# Fitting a minibinder to a LuxR-family regulator

How can a small helical protein grip a surface where long, positively charged side chains lie among hydroxyl groups and exposed hydrocarbon? Each charge or polar group that a binder covers gives up some water and needs a suitable partner in return. That is the problem at this site on a LuxR-family transcriptional regulator from the Pseudomonas syringae group. All structures and binding effects here are computed estimates, and none has been tested by experiment.

Target sequence: MNALQLAMPGTESARTESFEERFHERLRETGLTLSERETQVCLGLLAGHTAIEQAERLALKVNTVGSYQRRAAIKLGISGRHSLMRWMYASSESNYSPC

Starting minibinder, 93 residues: SVIDEIDDIADKLMELIEEMEARDEYYENLGSEEGEERALILSVLIDDAFNIAPEFDKLMVKLKKDPKSKELKKEYKSLKKRAEKLIERFRSQ

The binder meets the target with its first and second helices. Each mutant is made from, and compared with, the current lead, which is initially the starting design.

## Asp7Asn and Glu18His

Both mutations remove acids from the first helix. Asp7 forms salt bridges with the target's Arg71 and Lys75. Glu18 pairs with the target's Arg37, rests against its Leu60 and Tyr68, and hydrogen-bonds to that tyrosine. Does predicted binding drop?

Yes, sharply, and the mutant has no reliable modelled placement. Losing charges that complement this basic surface is a likely cause, though neither mutation can be singled out.

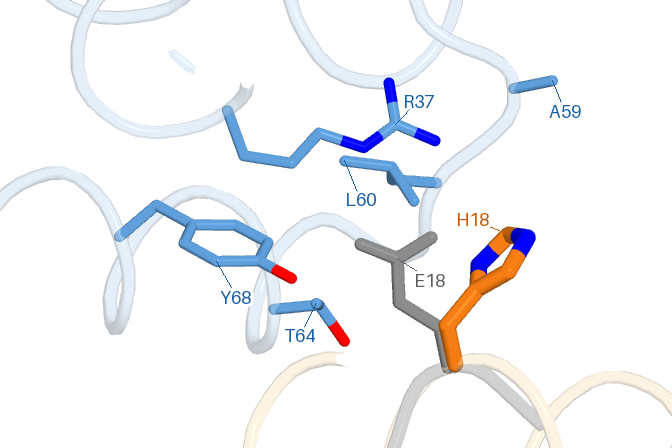
Glu18His, overlaid on the earlier pose near the target's Arg37, Leu60 and Tyr68, with the old side chain gray, the new one orange and target residues blue. Dashes in these pictures mark polar contacts in a single prediction; the text follows the consensus of the predictions, so the two can differ.

## Glu21Tyr

Glu21, farther along the first helix, lies against the target's Lys61 and hydrogen-bonds to its Thr64. How would you characterise the effect of tyrosine on the modelled bound state?

It is strongly destabilised, leaving no trustworthy pose. A bulky neutral ring probably suits this spot beside a lysine less well than a carboxylate does.

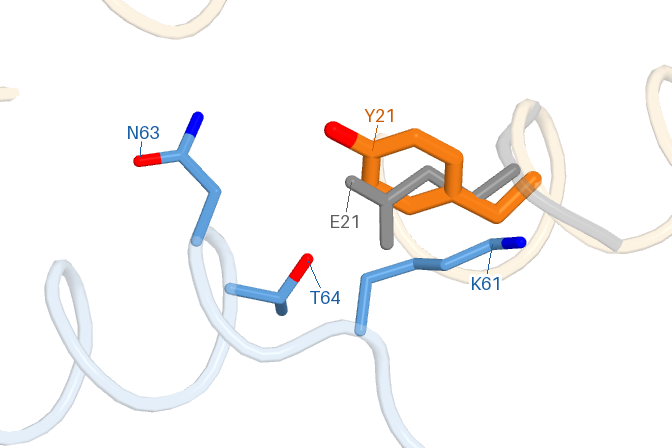
Glu21Tyr, overlaid on the earlier pose near the target's Lys61, Asn63 and Thr64.

## Glu18Asp

This mutation keeps the charge but shortens by one methylene the side chain that reaches the target's Arg37, Leu60 and Tyr68. Is the mutant predicted to outperform the current lead?

No, it underperforms badly, and its position on the target becomes uncertain. Charge alone seems insufficient here, which suggests that reach matters too.

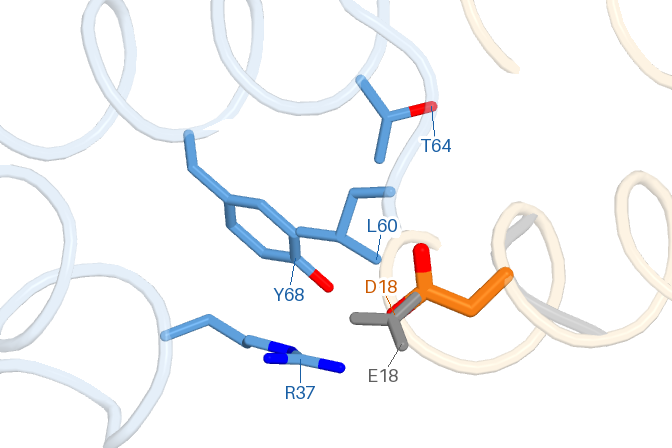
Glu18Asp, overlaid on the earlier pose near the target's Arg37, Leu60 and Tyr68.

## Asp11Pro and Glu18Ser

Asp11, in the first helix, pairs with the target's Arg71 but also sits near its negatively charged Glu38. It becomes proline, while serine replaces the glutamate facing the target's Arg37 and Tyr68. Does this improve predicted binding, or is it a liability?

It is a severe liability, with no dependable bound arrangement. Proline can disrupt a helix, and serine lacks glutamate's charge and length, so either could be responsible.

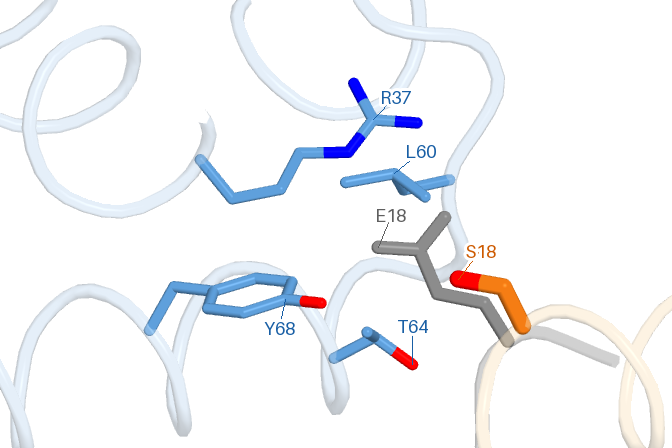
Glu18Ser, overlaid on the earlier pose near the target's Arg37, Leu60 and Tyr68.

## Glu21Asp and Phe50Asn

The acid touching the target's Lys61 and Thr64 is shortened. On the second helix, asparagine replaces Phe50, whose ring covers the target's Asn63, Thr64 and Ser67. Gain, loss or no change in predicted binding?

Gain, and this mutant becomes the current lead. Asp21 keeps glutamate's contacts, while Asn50 hydrogen-bonds to the target's Asn63 and Ser67. The binder's Pro54 and Val61 also come against the target's Arg70 and Ile74, respectively. An amide plausibly serves the polar patch better than a ring, but the credit belongs to the pair.

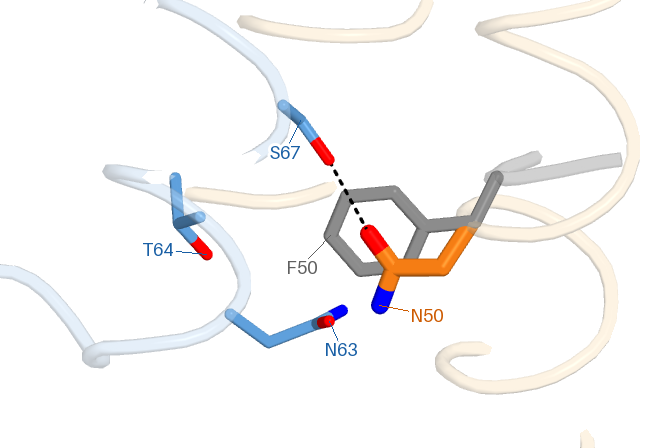
Phe50Asn beside the target's Asn63, Thr64 and Ser67.

## Glu18Asp, with Asp21 and Asn50 in place

In the new lead, Glu18 still touches the target's Arg37, Leu60 and Tyr68. Judge aspartate in this setting: does predicted binding fall?

Yes, steeply. Asp18 retains the salt bridge to Arg37 but loses Leu60 and Tyr68. Nearby contacts rearrange, with the binder's Asp11 replacing Asp7 as partner to the target's Lys75. The shorter side chain apparently cannot serve all of glutamate's neighbours in this pose.

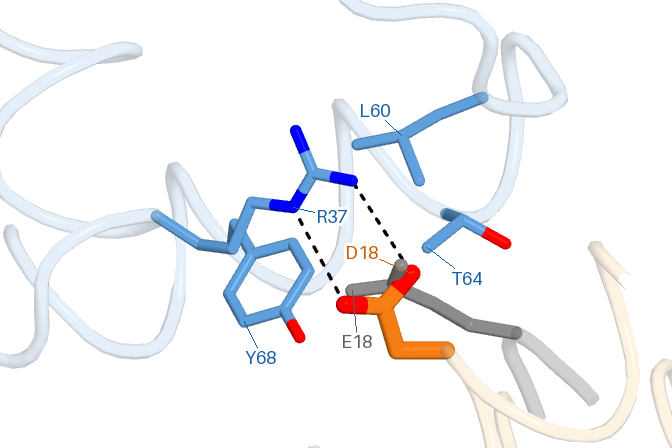
Glu18Asp beside the target's Arg37, Leu60 and Tyr68.

## Ile17Leu

Ile17, on the first helix, only grazes the target's Thr64. Leucine is the same size but branches farther from the backbone. What happens to the modelled bound state?

It is destabilised, even though Leu17 sits more fully against Thr64. The contacts do not explain the loss, and Ile17 stays.

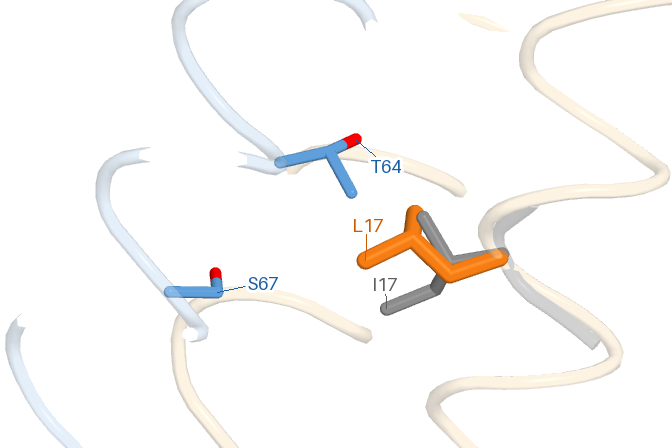
Ile17Leu beside the target's Thr64 and Ser67.

## Glu18Leu and Val61Tyr

Leucine replaces the acid that engages the target's Arg37 and Tyr68. Tyrosine replaces the second helix's Val61, which leans on the target's Ile74. Should this mutant outperform the current lead in modelled binding?

No, it falls far behind, without a convincing pose. Leucine can form neither glutamate's salt bridge nor its hydrogen bond, and tyrosine may crowd Ile74. Their separate effects are unknown.

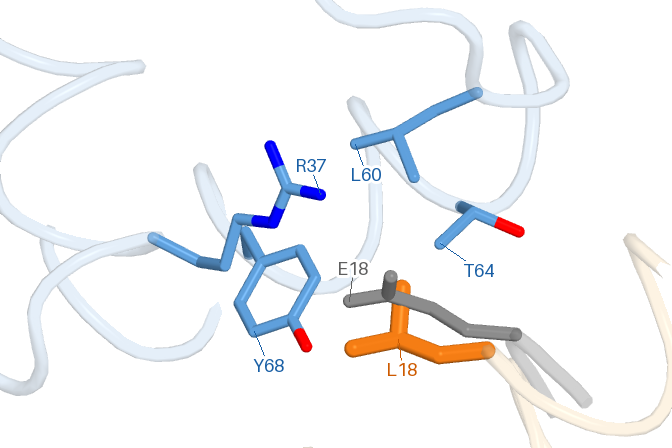
Glu18Leu beside the target's Arg37, Leu60 and Tyr68.

## Met14Phe and Lys58Val

Met14, on the first helix, nestles among the target's Ser67, Tyr68 and Arg71. Lys58, on the second, has no consistent partner on the target. Are phenylalanine and valine a predicted improvement or a liability?

A liability. Phe14 touches the same residues and Val58 stays out of contact. The binder's Lys64 gains a hydrogen bond to the backbone of the target's Ile74, but Asp21 loses its bond to the target's Thr64, and Asp57 its salt bridge to the target's Arg71. The rigid ring may shift the binder, or valine may weaken its helix.

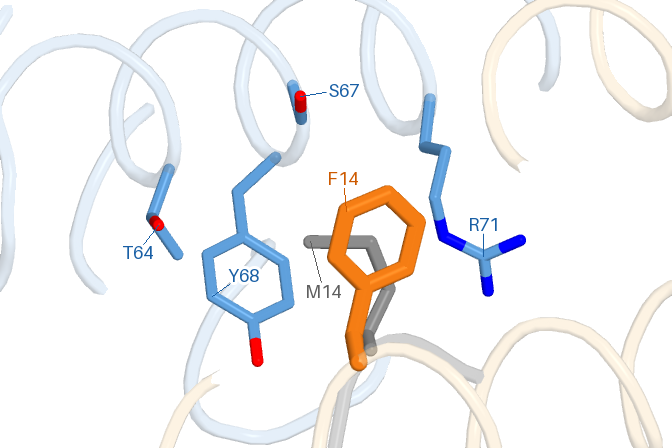
Met14Phe among the target's Thr64, Ser67, Tyr68 and Arg71.

## Asp11Gln

Asp11 is attracted to the target's Arg71 and repelled by its Glu38. Glutamine is polar but uncharged. Do the predictions show gain, loss or no change?

Gain, so Gln11 is carried forward. It only brushes the target's Ser35, Glu38 and Arg71. Relieving the repulsion seems to be worth more than the lost salt bridge, and glutamine's greater liking for helices may also help.

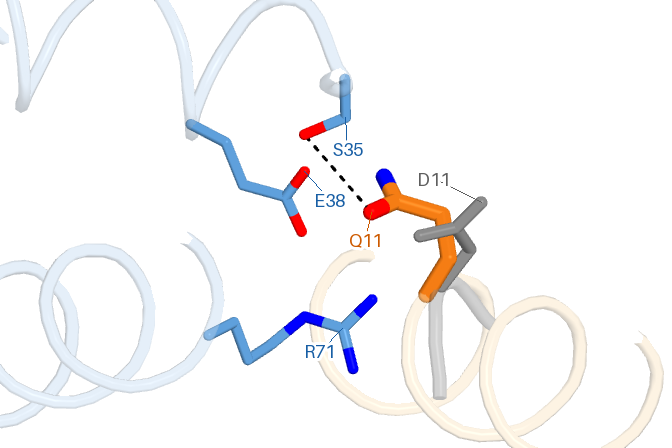
Asp11Gln near the target's Ser35, Glu38 and Arg71.

## Pro54Ala and Lys58Asp

Both positions lie in the second helix. Pro54 now makes only glancing contact with the target's Arg70, and Lys58 has no lasting contact. Does predicted binding drop with alanine and aspartate?

No, it climbs, and both mutations join the current lead. Neither new residue steadily touches the target. However, the binder's Asp57 trades its salt bridge with the target's Arg71 for one with Arg70, and its Lys64 settles against the target's Ile74. A more regular helix, a more negative charge near a basic surface, or both could account for the gain.

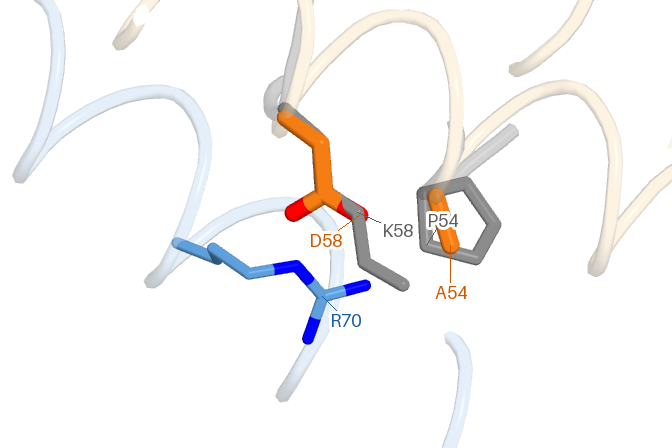
Pro54Ala and Lys58Asp, shown with the target's Arg70.

## Glu18Asp and Asp57Ser

The acid facing the target's Arg37, Leu60 and Tyr68 is shortened. Serine replaces Asp57, which pairs with the target's Arg70 and also touches its Ile74. How does the modelled bound state respond?

It is greatly destabilised. Asp18 keeps the salt bridge and the hydrogen bond to Tyr68, but no longer rests on Leu60 or Tyr68. Ser57 touches Arg70 without a charge to offer and loses Ile74. Weakened contacts on both helices probably add up.

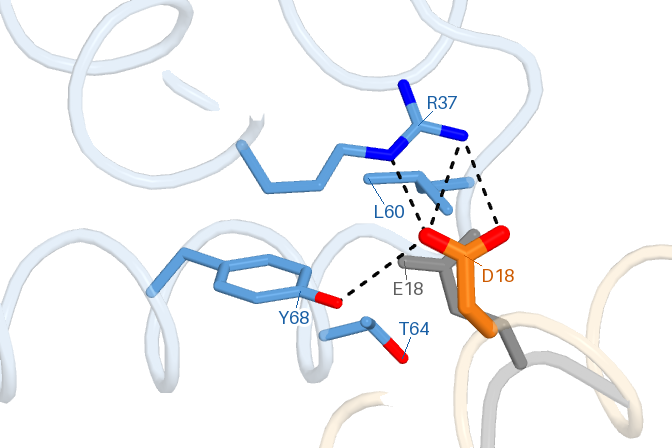
Glu18Asp beside the target's Arg37, Leu60 and Tyr68.

## Glu18Asp and Ile46Ser

The same shortening opposite the target's Arg37 and Tyr68 now accompanies serine in place of Ile46, a second-helix residue with no regular target contact. Is this mutant expected to bind better than the current lead?

No, it underperforms. Asp18 keeps all of glutamate's contacts, and Ser46 skims the target's Lys61 and Thr64. Elsewhere, the binder's Asn50 loses its hydrogen bond to the target's Asn63, and its Met60 leaves the target's Ile74. The binder may be shifting to accommodate the shorter acid, although serine could contribute.

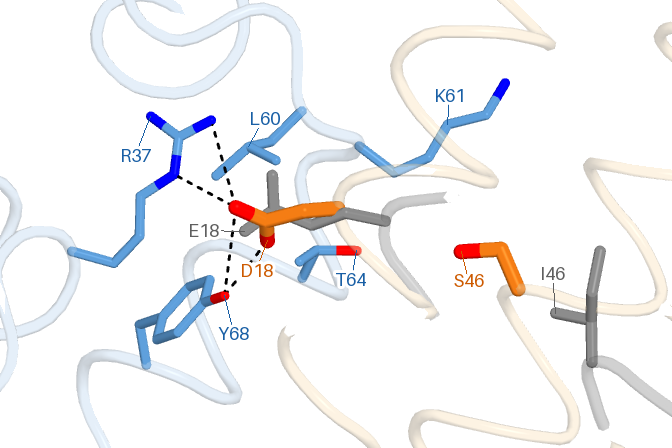
Glu18Asp and Ile46Ser near the target's Arg37, Leu60, Lys61, Thr64 and Tyr68.

## Glu18Asp and Ala53Val

Aspartate again replaces the glutamate touching the target's Arg37, Leu60 and Tyr68. Valine enlarges Ala53, which makes no steady contact from the second helix. Do they help or hinder predicted binding?

They hinder it greatly. Asp18 holds Arg37 and Tyr68 but loses Leu60, while Val53 meets the target's Arg71. The binder's Asp24 and Glu28 gain salt bridges to the target's Lys61, and its Asp7 loses the one to the target's Lys75. The new contacts may reflect a displaced binder more than a better fit.

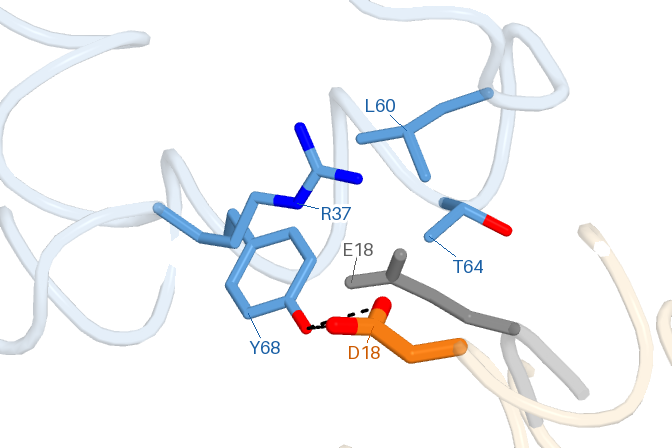
Glu18Asp beside the target's Arg37, Leu60 and Tyr68.

## Asp21Glu and Asn50Phe

These mutations restore the starting residues. In the current lead, Asp21 forms a salt bridge with the target's Lys61 and hydrogen-bonds to its Thr64, while Asn50 bonds to its Asn63. Is the predicted result gain, loss or no change?

A large loss, with no well-defined pose. This supports the earlier inference that the smaller pair suits this polar region, still without separating the two positions.

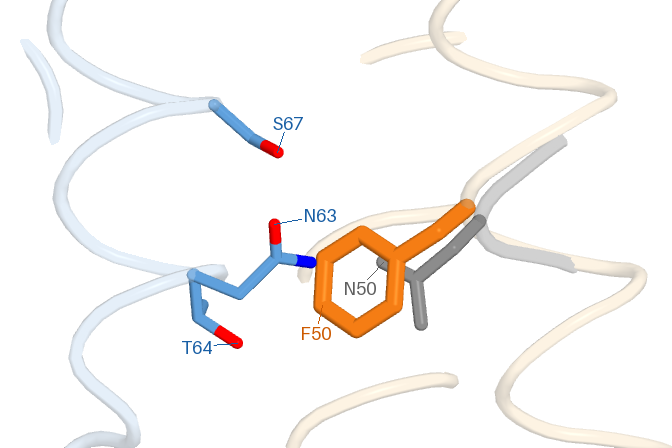
Asn50Phe, overlaid on the earlier pose near the target's Asn63, Thr64 and Ser67.

## Glu18Tyr and Asp57Phe

Aromatic rings replace Glu18, the partner of the target's Arg37 and Tyr68, and Asp57, which contacts its Arg70 and Ile74. Does modelled binding drop?

Yes, drastically, and no credible placement emerges. Rings can stack against arginine, but here they probably cannot make up for the lost charges and added bulk. Either mutation might dominate.

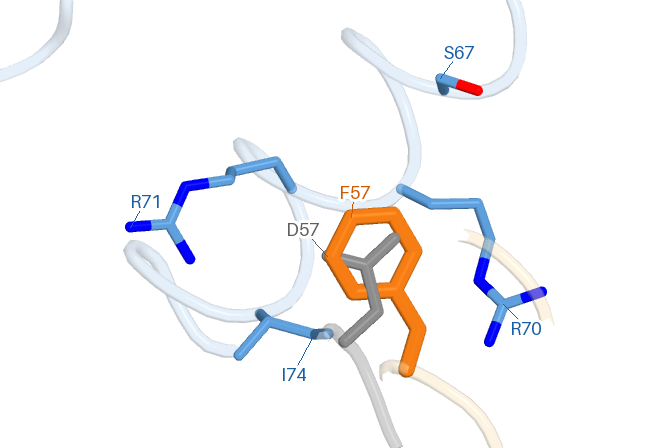
Asp57Phe near the target's Ser67, Arg70, Arg71 and Ile74.

## Ile17Val and Asp57Asn

Valine trims Ile17, which lightly touches the target's Thr64. Asparagine keeps the shape of Asp57 beside the target's Arg70 and Ile74 but removes its charge. How would you describe the impact on the modelled bound state?

It is destabilised. Val17 still just reaches Thr64, and Asn57 touches both neighbours without the salt bridge. The binder's Met14 also loses contact with the target's Arg71. The missing charge is a plausible cause, but valine's part cannot be excluded.

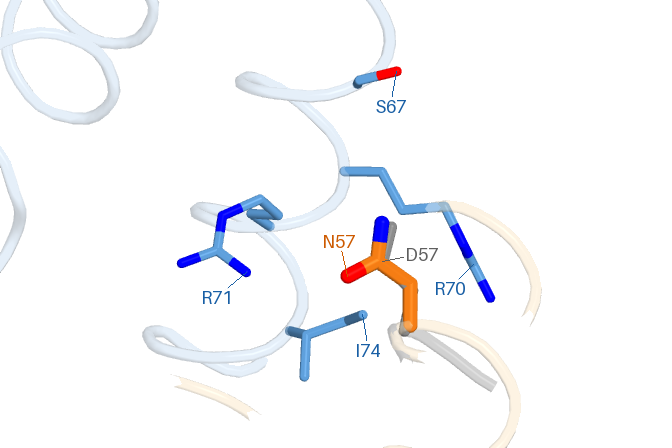
Asp57Asn near the target's Ser67, Arg70, Arg71 and Ile74.

## Glu18Asp, with Gln11, Ala54 and Asp58 in place

Here the acid contacting the target's Arg37, Leu60 and Tyr68 is shortened with no accompanying mutation. Is the mutant predicted to outperform the current lead?

No, it underperforms. Asp18 keeps only Arg37. The binder's Asn50 loses the target's Asn63, and its Met60 loses the target's Ile74, so the shortening alone can disturb the other helix. The loss is milder than when Asp57Ser or Ala53Val comes with it, suggesting that those mutations carry costs of their own.

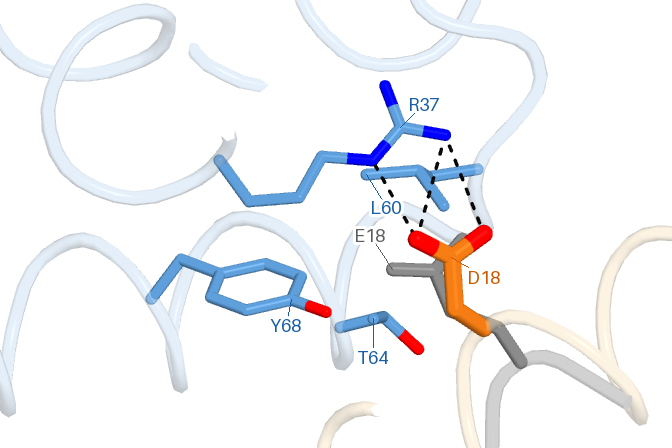
Glu18Asp beside the target's Arg37, Leu60 and Tyr68.

## Ala10Tyr and Lys64Leu

Ala10, on the first helix, is only just in contact with the target's Arg71. Lys64, on the second, lies along the target's Ile74 and hydrogen-bonds to its backbone. Do tyrosine and leucine improve predicted binding, or are they a liability?

They are a major liability, and the bound pose is unresolved. Tyrosine may crowd Arg71, and leucine's side chain cannot donate a hydrogen bond, but the blame cannot be divided.

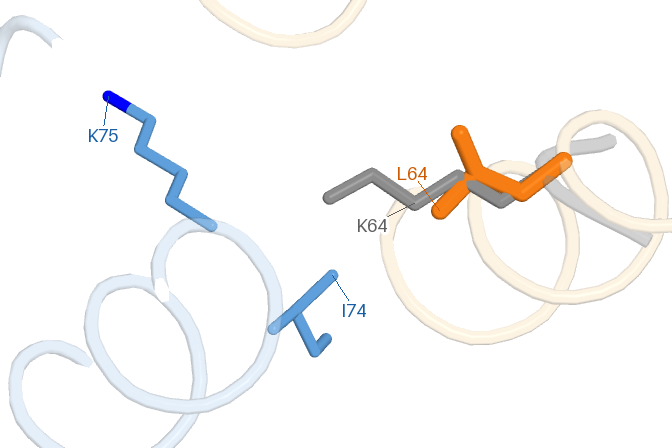
Lys64Leu, overlaid on the earlier pose near the target's Ile74 and Lys75.

## The best design

The best design carries Asp11Gln, Glu21Asp, Phe50Asn, Pro54Ala and Lys58Asp. It is predicted to bind far better than the starting design, and its interface is modelled with confidence.

Final sequence: SVIDEIDDIAQKLMELIEEMDARDEYYENLGSEEGEERALILSVLIDDANNIAAEFDDLMVKLKKDPKSKELKKEYKSLKKRAEKLIERFRSQ

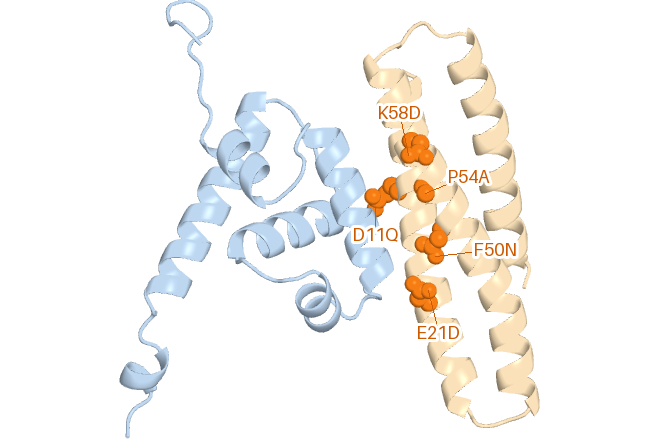
The whole final complex, with the target pale blue, the binder pale orange and side chains that differ from the start as orange spheres.

## What this target wants from a binder

The predictions favor acids placed to reach the target's basic residues. The clearest case is the binder's Glu18, which combines charge for the target's Arg37 with the length to engage its Leu60 and Tyr68. Every mutant that replaces it fares worse. The binder's Asp7 pairs with the target's Arg71 and Lys75, Asp21 with its Lys61, and Asp57 with its Arg70, although the evidence for these acids comes mostly from paired mutations.

Around the target's Asn63 and Thr64, the models favor the small polar combination of binder Asp21 and Asn50. Near the target's Glu38, they prefer neutral glutamine to aspartate at binder position 11. Nonpolar contact comes from the binder's flexible Met14 against the target's Ser67, Tyr68 and Arg71, and from its Met60, Val61 and Lys64 around the target's Ile74, where the lysine also bonds to the backbone. Binder Ala54 and Asp58 are favored together without steady contacts of their own.

The predictions argue against shortening Glu18, swapping Ile17 for leucine, or stripping acids from their basic partners. They also discourage adding aromatic rings to this face, since every mutant that does so is predicted to bind less well.